The target is a DUF4440 domain-containing protein from Colwelliaceae.

Target sequence: MKNFLKLAVFIFCSSSPAYANEQALAELDAYWAEAERAVLEGDFAAYKASYHEDAILVSGFKNVSYPIANALARWQQGFDDTKDGKITASVEFRFSKRFHDQTTAHETGLFFYSTTDENGNKSDFIAHMDALLVKKSGKWVMMMEFQKSQASQAQWDALM

Starting minibinder sequence: MESSEEKGVDAMVKAVMKYLKERPGDEEALRFGKASIEYLKIKAKQALREGDLKLAEKAIRGIEKIKKLM

All structures and outcomes here are computed predictions, not measurements, and real binding may differ.

Step 1 changes the binder's methionine 12 to phenylalanine, glutamate 28 to arginine and arginine 31 to methionine. The variant is predicted to bind worse, so the starting design remains the incumbent, the best so far. Originally, Met12 on helix 1 rests against target Met144, while Glu28 on helix 2 hydrogen-bonds to target His52 and touches target Lys136. Arg28 might repel that lysine, but the variant cannot be placed reliably.

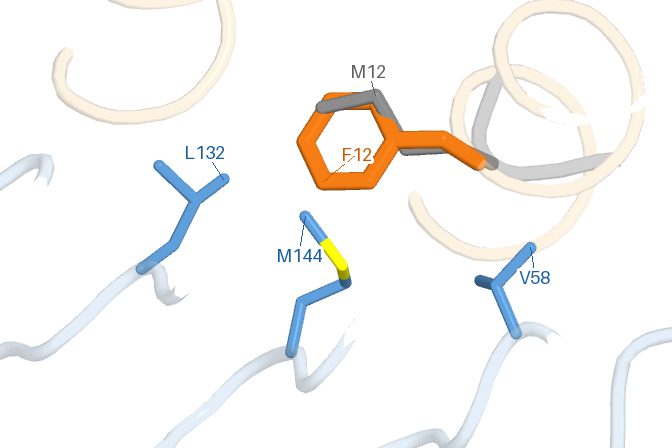
Methionine 12 to phenylalanine, overlaid on the earlier pose, with the old side chain gray, the new one orange and target Val58, Leu132 and Met144 blue. Here and below, any dashes link polar atoms that lie close in one sampled model; only those that persist from model to model count as bonds in the text.

Step 2 substitutes on helix 2, phenylalanine 32 to methionine, and is expected to reduce affinity. The ring lies against target Met143 and Met144, and without it the binding mode becomes uncertain. A flexible chain probably covers this hydrophobic patch less well than a broad aromatic ring.

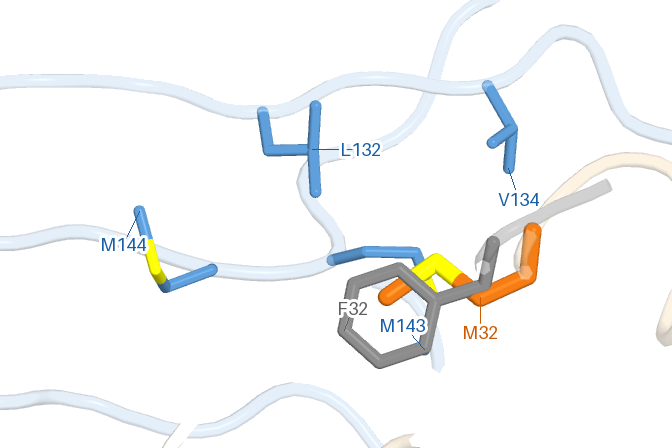
Phenylalanine 32 to methionine, near target Met143 and Met144.

Step 3 takes serine 4 to tyrosine, glutamate 28 to tryptophan and tyrosine 39 to threonine, for a large predicted loss. In the incumbent, Ser4 hydrogen-bonds to the backbone of target Gly60, and Tyr39 lies across target His106, Asp130 and Leu132, hydrogen-bonding to the aspartate. Threonine is probably too short to do likewise, though no dependable complex emerges.

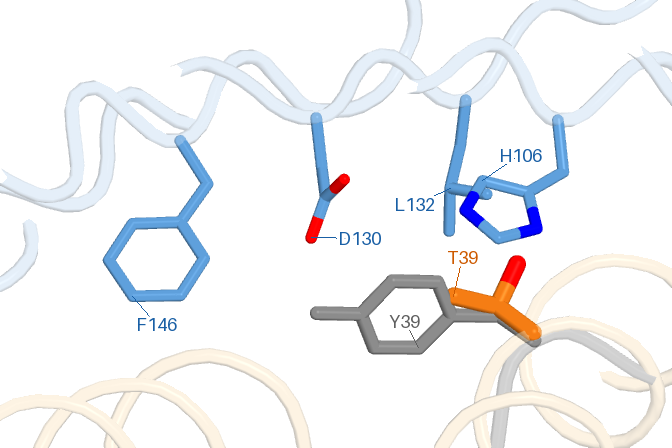
Tyrosine 39 to threonine, overlaid on the earlier pose beside target His106, Asp130 and Leu132.

Step 4 changes glutamate 2 to lysine, phenylalanine 32 to tyrosine and glutamate 38 to serine. The modelled interface improves greatly, and all three substitutions enter the incumbent. Tyr32 keeps an aromatic ring on target Met143 and meets Leu132 in place of Met144. On the same helix, Ser38 hydrogen-bonds to target His106, whereas glutamate had no lasting partner. Loop position 2 has none before or after. Binder Arg31 and Ala35 also gain contact with target Val134 and Leu132, respectively. Helix 2 may sit better, but no substitution can take sole credit.

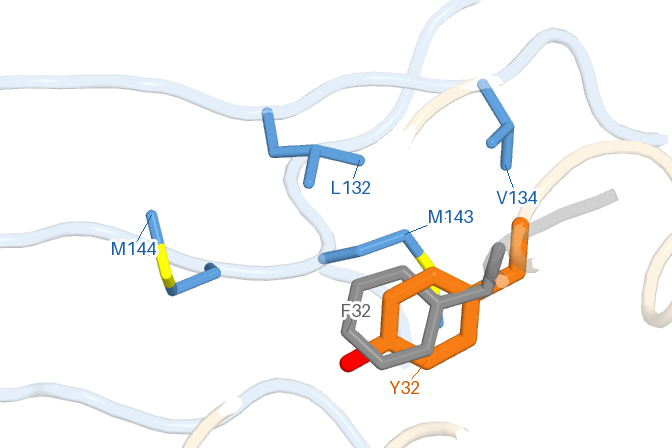
Phenylalanine 32 to tyrosine, near target Leu132, Met143 and Met144.

In step 5, glutamate 28 to glutamine, serine 36 to valine and lysine 43 to asparagine are together expected to reduce affinity sharply. The new contacts are uncertain. Asparagine cannot keep the salt bridge from Lys43 to target Asp130, a plausible cost, while valine adds bulk where Ser36 only grazes target Leu132.

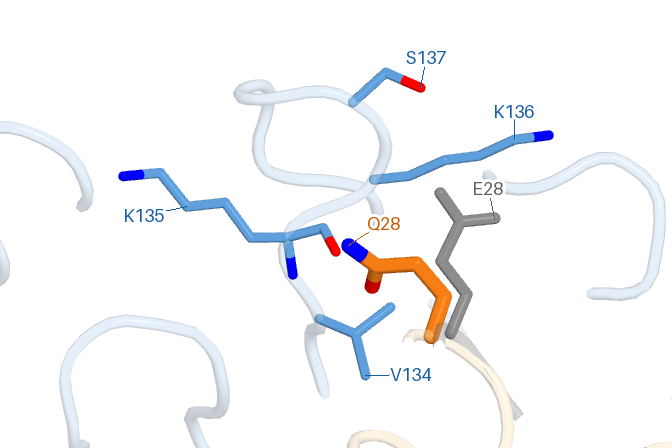
Glutamate 28 to glutamine, overlaid on the earlier pose near target Lys135 and Lys136.

Step 6 changes arginine 23 to isoleucine, arginine 31 to glutamate and lysine 34 to glutamate. This is expected to be a much weaker binder, with no reliable placement. The incumbent's Arg23 and Lys34 form salt bridges with target Asp54 and Asp101, and its Arg31 hydrogen-bonds to the backbone of target Lys135. Removing or reversing these positive charges probably sacrifices attraction, and Glu34 may repel target Asp101.

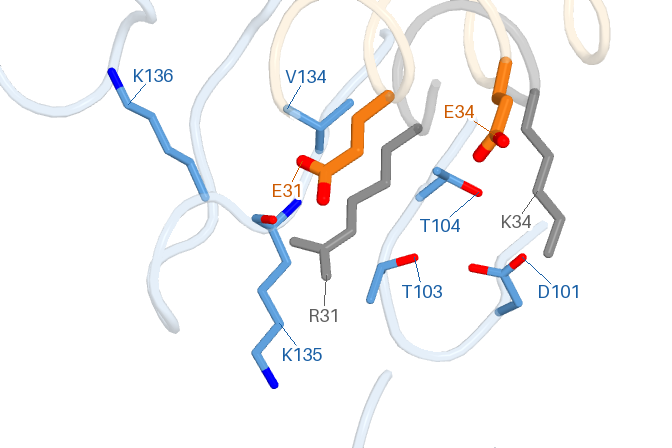
Arginine 31 and lysine 34 to glutamate, near target Asp101, Thr103 and Lys135.

Step 7 combines arginine 23 to glutamine, tyrosine 32 to phenylalanine and serine 38 to arginine. The modelled interface deteriorates markedly. Arg38 gives up the hydrogen bond to target His106 but reaches target Phe99, His100 and Thr104 and pairs with Asp101. Phe32 keeps the same neighbours, while Gln23, in the loop between the helices, loses the salt bridge to target Asp54. A longer list of contacts need not mean a better prediction.

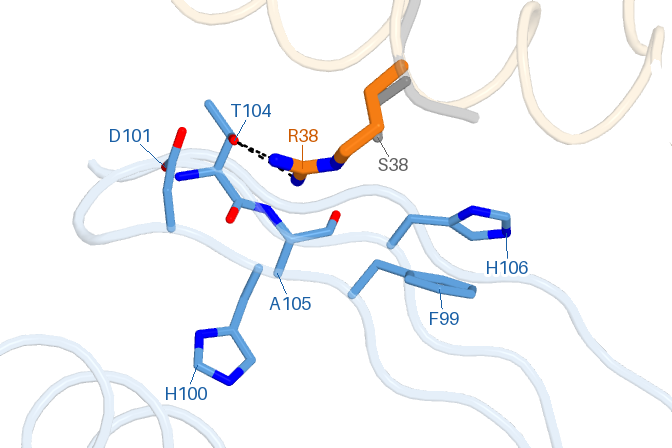
Serine 38 to arginine, among target Phe99, Asp101, Thr104 and His106.

Step 8 takes glycine 8 to alanine, alanine 15 to glutamine and glutamine 46 to glutamate. The variant is predicted to bind better and becomes the incumbent. On helix 1, the new methyl group of Ala8 meets target Val58 and Phe146, which glycine hardly reached. Gln15 retains contact with target Ile56 and adds a hydrogen bond to the backbone of target Asp54. On helix 2, the previously unengaged position 46 now forms a salt bridge with target Lys97. Each could contribute.

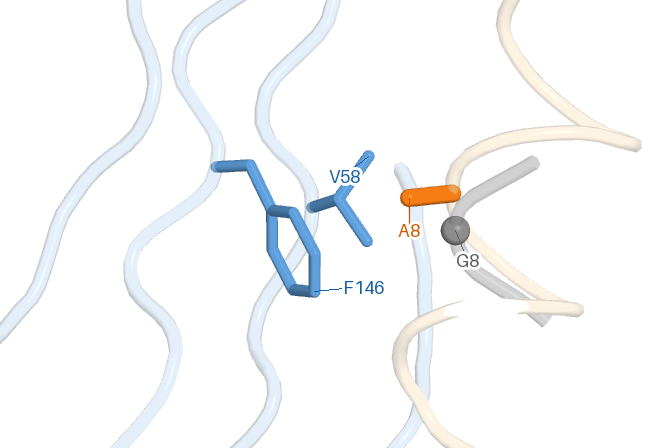
Glycine 8 to alanine, beside target Val58 and Phe146.

Step 9 changes serine 3 to asparagine, arginine 23 to leucine and serine 36 to methionine, giving a predicted loss. Met36 makes fuller contact with target Leu132, but Leu23 cannot pair with target Asp54, and Asn3 loses a faint contact with target Asn63. Nearby, binder Lys2 and Ser4 release target Asn63 and Phe146. These losses apparently outweigh the added packing.

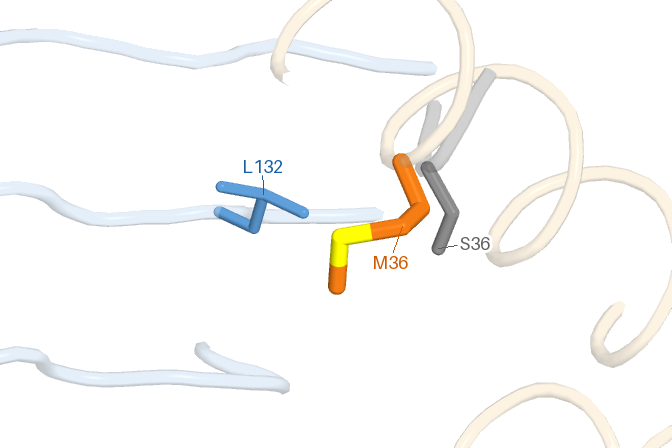
Serine 36 to methionine, beside target Leu132.

With serine 4 to tyrosine, glutamine 15 to tyrosine and serine 38 to threonine, step 10 is predicted to bind far worse. Its geometry is unresolved. Tyrosine may be too bulky where Ser4 meets target Gly60 and Phe146, and the other substitutions put the hydrogen bonds to target Asp54 and His106 at risk.

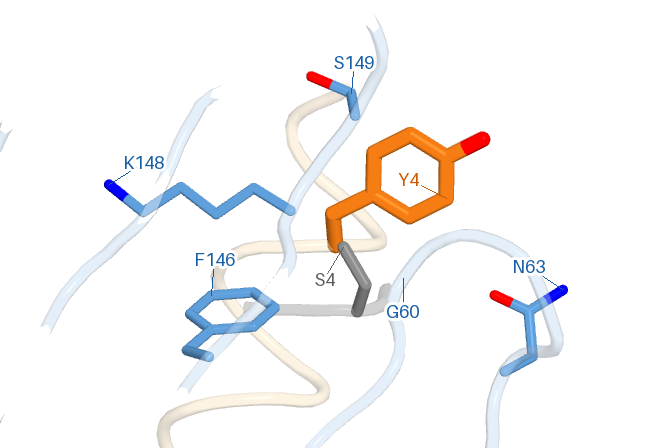
Serine 4 to tyrosine, near target Gly60, Asn63 and Phe146.

Step 11 returns alanine 8 to glycine, which is expected to reduce affinity. Contact with target Val58 and Phe146 fades, and binder Ser4 and Glu5 also lose touch with that phenylalanine. This reversal isolates a contribution from Ala8 to the step 8 design. Its methyl group probably fills a small hydrophobic space and may also steady the helix.

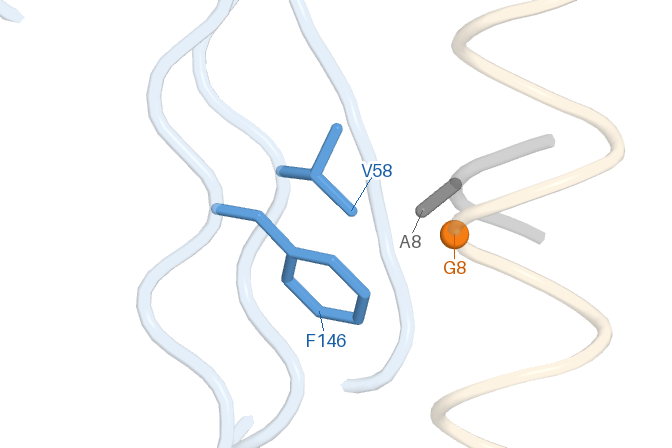
Alanine 8 to glycine, beside target Val58 and Phe146.

Step 12 changes methionine 12 to isoleucine, glutamine 15 to threonine and serine 38 to glutamate. A large predicted loss follows. Ile12 still touches target Leu132 and Met144, and Thr15 still touches target Ile56, but the hydrogen bonds from positions 15 and 38 to target Asp54 and His106 disappear. With much of the packing preserved, these polar losses are the likelier cause.

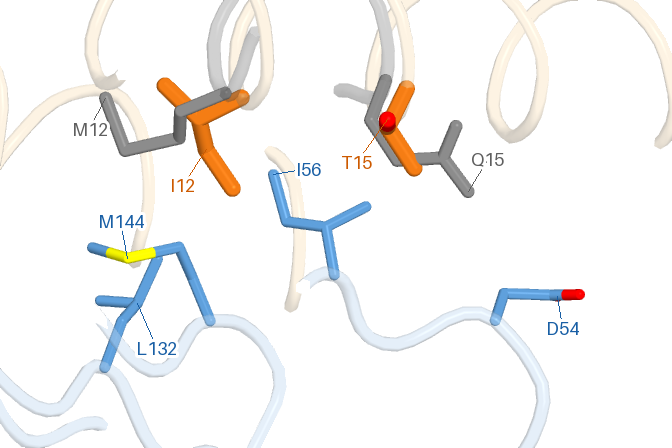
Methionine 12 to isoleucine and glutamine 15 to threonine, with target Asp54, Ile56, Leu132 and Met144.

Step 13 combines glutamine 15 to tyrosine, lysine 43 to isoleucine and glutamate 46 to aspartate, and is expected to give a far weaker binder. The original residues make polar links to target Asp54, Asp130 and Lys97, respectively. Isoleucine has no charge and aspartate has less reach than glutamate, so the salt bridges may suffer, although the complex is too uncertain to tell.

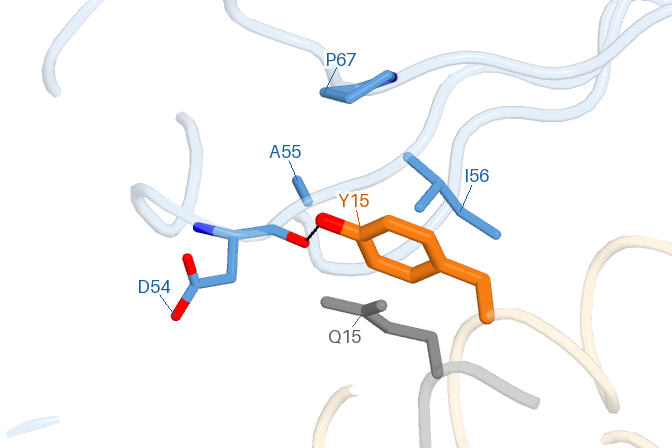
Glutamine 15 to tyrosine, near target Asp54, Ile56 and Pro67.

Step 14 changes isoleucine 42 to glutamate on helix 2. The substitution is expected to enhance affinity and is carried forward. Isoleucine lay against target Phe99 and His106; glutamate keeps the Phe99 contact and joins binder Glu46 in pairing with target Lys97. Its methylene groups can pack while its tip supplies charge, which probably explains the benefit, even though binder Arg49 now brings a positive charge near that lysine.

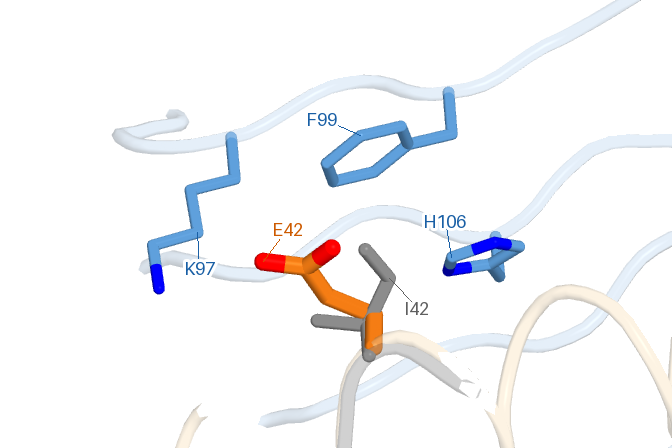
Isoleucine 42 to glutamate, with target Lys97, Phe99 and His106.

Step 15 takes lysine 34 to tyrosine, tyrosine 39 to serine and glutamate 42 to serine. The modelled interface deteriorates severely, leaving no trustworthy arrangement. The charges that pair with target Asp101 and Lys97 are gone, along with the ring covering target His106, Asp130, Leu132 and Met144. Helix 2 probably loses too much of its grip at once.

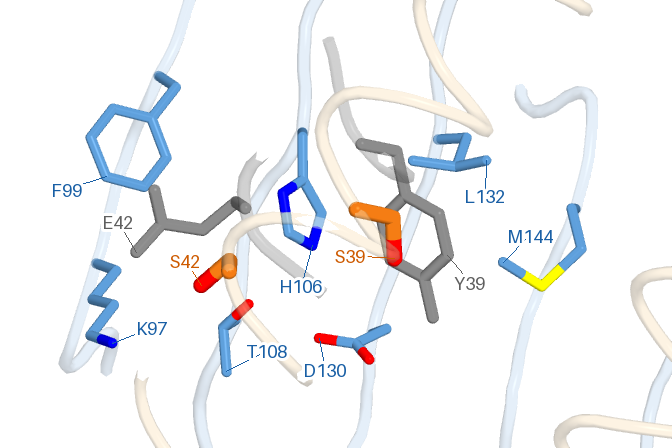
Tyrosine 39 and glutamate 42 to serine, near target Lys97, Phe99, His106 and Asp130.

Step 16 changes alanine 8 to valine, arginine 31 to serine and serine 38 to threonine, and is predicted to bind much worse. Val8 additionally reaches target Met144, but binder Met12 loses that contact and binder Glu5 loses its salt bridge to target Lys148. Ser31 only brushes target Thr103 and Val134 and lacks arginine's bond to the Lys135 backbone. Thr38 fails to engage target His106 despite retaining a hydroxyl, suggesting that shape matters here.

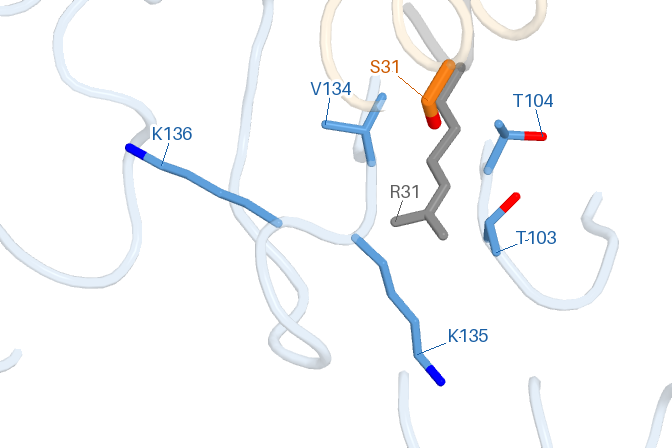
Arginine 31 to serine, near target Thr103, Val134 and Lys135.

Step 17 combines lysine 7 to valine, methionine 12 to isoleucine and tyrosine 39 to tryptophan. Predicted binding is essentially unchanged, and the incumbent stays. Val7 keeps contact with target Asn63 and Val64, while Ile12 keeps target Met144 but loses Leu132. Trp39 reproduces the tyrosine's contacts, including the hydrogen bond to target Asp130, so this site seems to accept either aromatic donor.

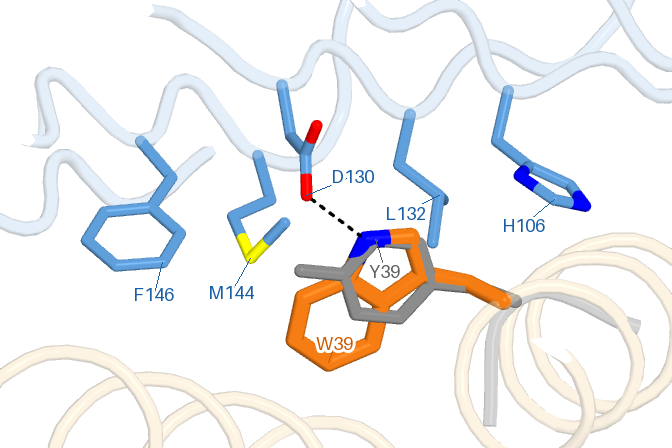
Tyrosine 39 to tryptophan, with target His106, Asp130, Leu132 and Met144.

In step 18, glutamate 5 to arginine on helix 1 brings a large predicted loss. Contact with target Phe146 persists and an unfavourable approach to target Asp130 is relieved, but the salt bridge to target Lys148 vanishes. Since step 17 loses that bridge with little net effect, placing a positive charge near the lysine may be the greater problem.

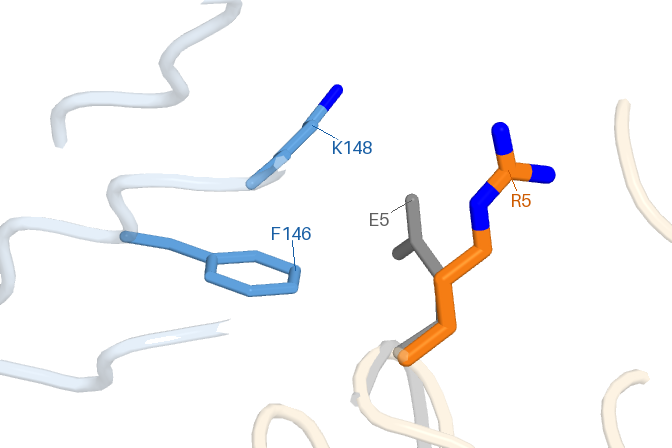
Glutamate 5 to arginine, beside target Phe146 and Lys148.

Step 19 changes serine 4 to glutamate, lysine 7 to proline and arginine 31 to asparagine. The result is expected to be a weaker binder. Positions 4, 7 and 8 lose contact with target Phe146, Val64 and Val58, respectively, perhaps because proline disturbs helix 1. Asn31 hydrogen-bonds to target Thr103 but no longer reaches Val134 or Lys135.

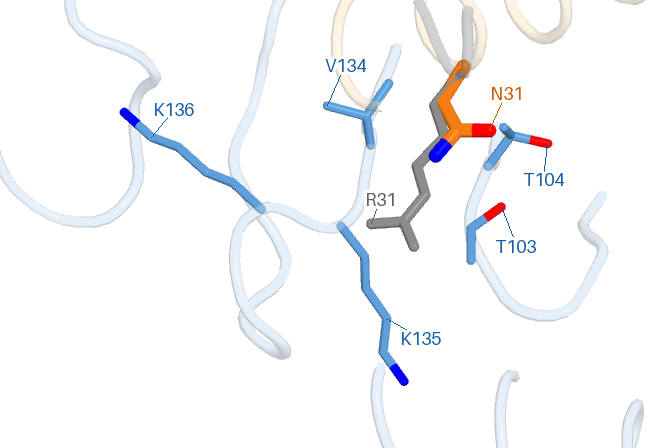
Arginine 31 to asparagine, near target Thr103, Thr104 and Lys135.

The best design overall is the incumbent from step 14, which also carries the substitutions of steps 4 and 8. It is predicted to bind far better than the start, with a confidently modelled interface.

Final sequence: MKSSEEKAVDAMVKQVMKYLKERPGDEEALRYGKASISYLKEKAKEALREGDLKLAEKAIRGIEKIKKLM

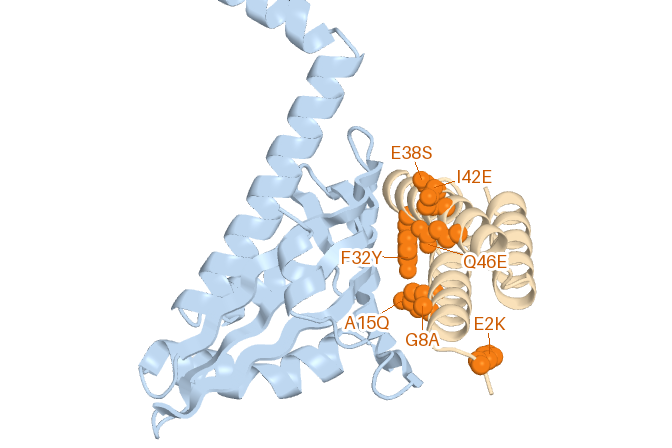
The final complex, with the target pale blue, the binder pale orange and side chains that differ from the start as orange spheres.

Against this target, the predictions favor two helices covering a hydrophobic patch on its strands, with polar partners around the rim. At the centre, they favor alanine over glycine at binder position 8, facing target Val58 and Phe146, and a hydrophobic residue at 12, facing target Met144. Position 32 suits an aromatic ring against target Leu132 and Met143, and position 39 an aromatic hydrogen-bond donor for target Asp130.

Around the rim, they favor binder glutamates at 42 and 46 for target Lys97 and at 5 for target Lys148, with lysines at 34 and 43 for target Asp101 and Asp130. Binder Gln15 and Arg31 supply long polar chains that reach the target's backbone, while small Ser38 engages target His106. The evidence is most direct at positions 5, 8, 32 and 42, which are each changed alone; the rest is inferred from combined substitutions. The predictions argue against reversing the paired charges, removing the central rings, enlarging Ser4 or Ser38, or placing proline in helix 1.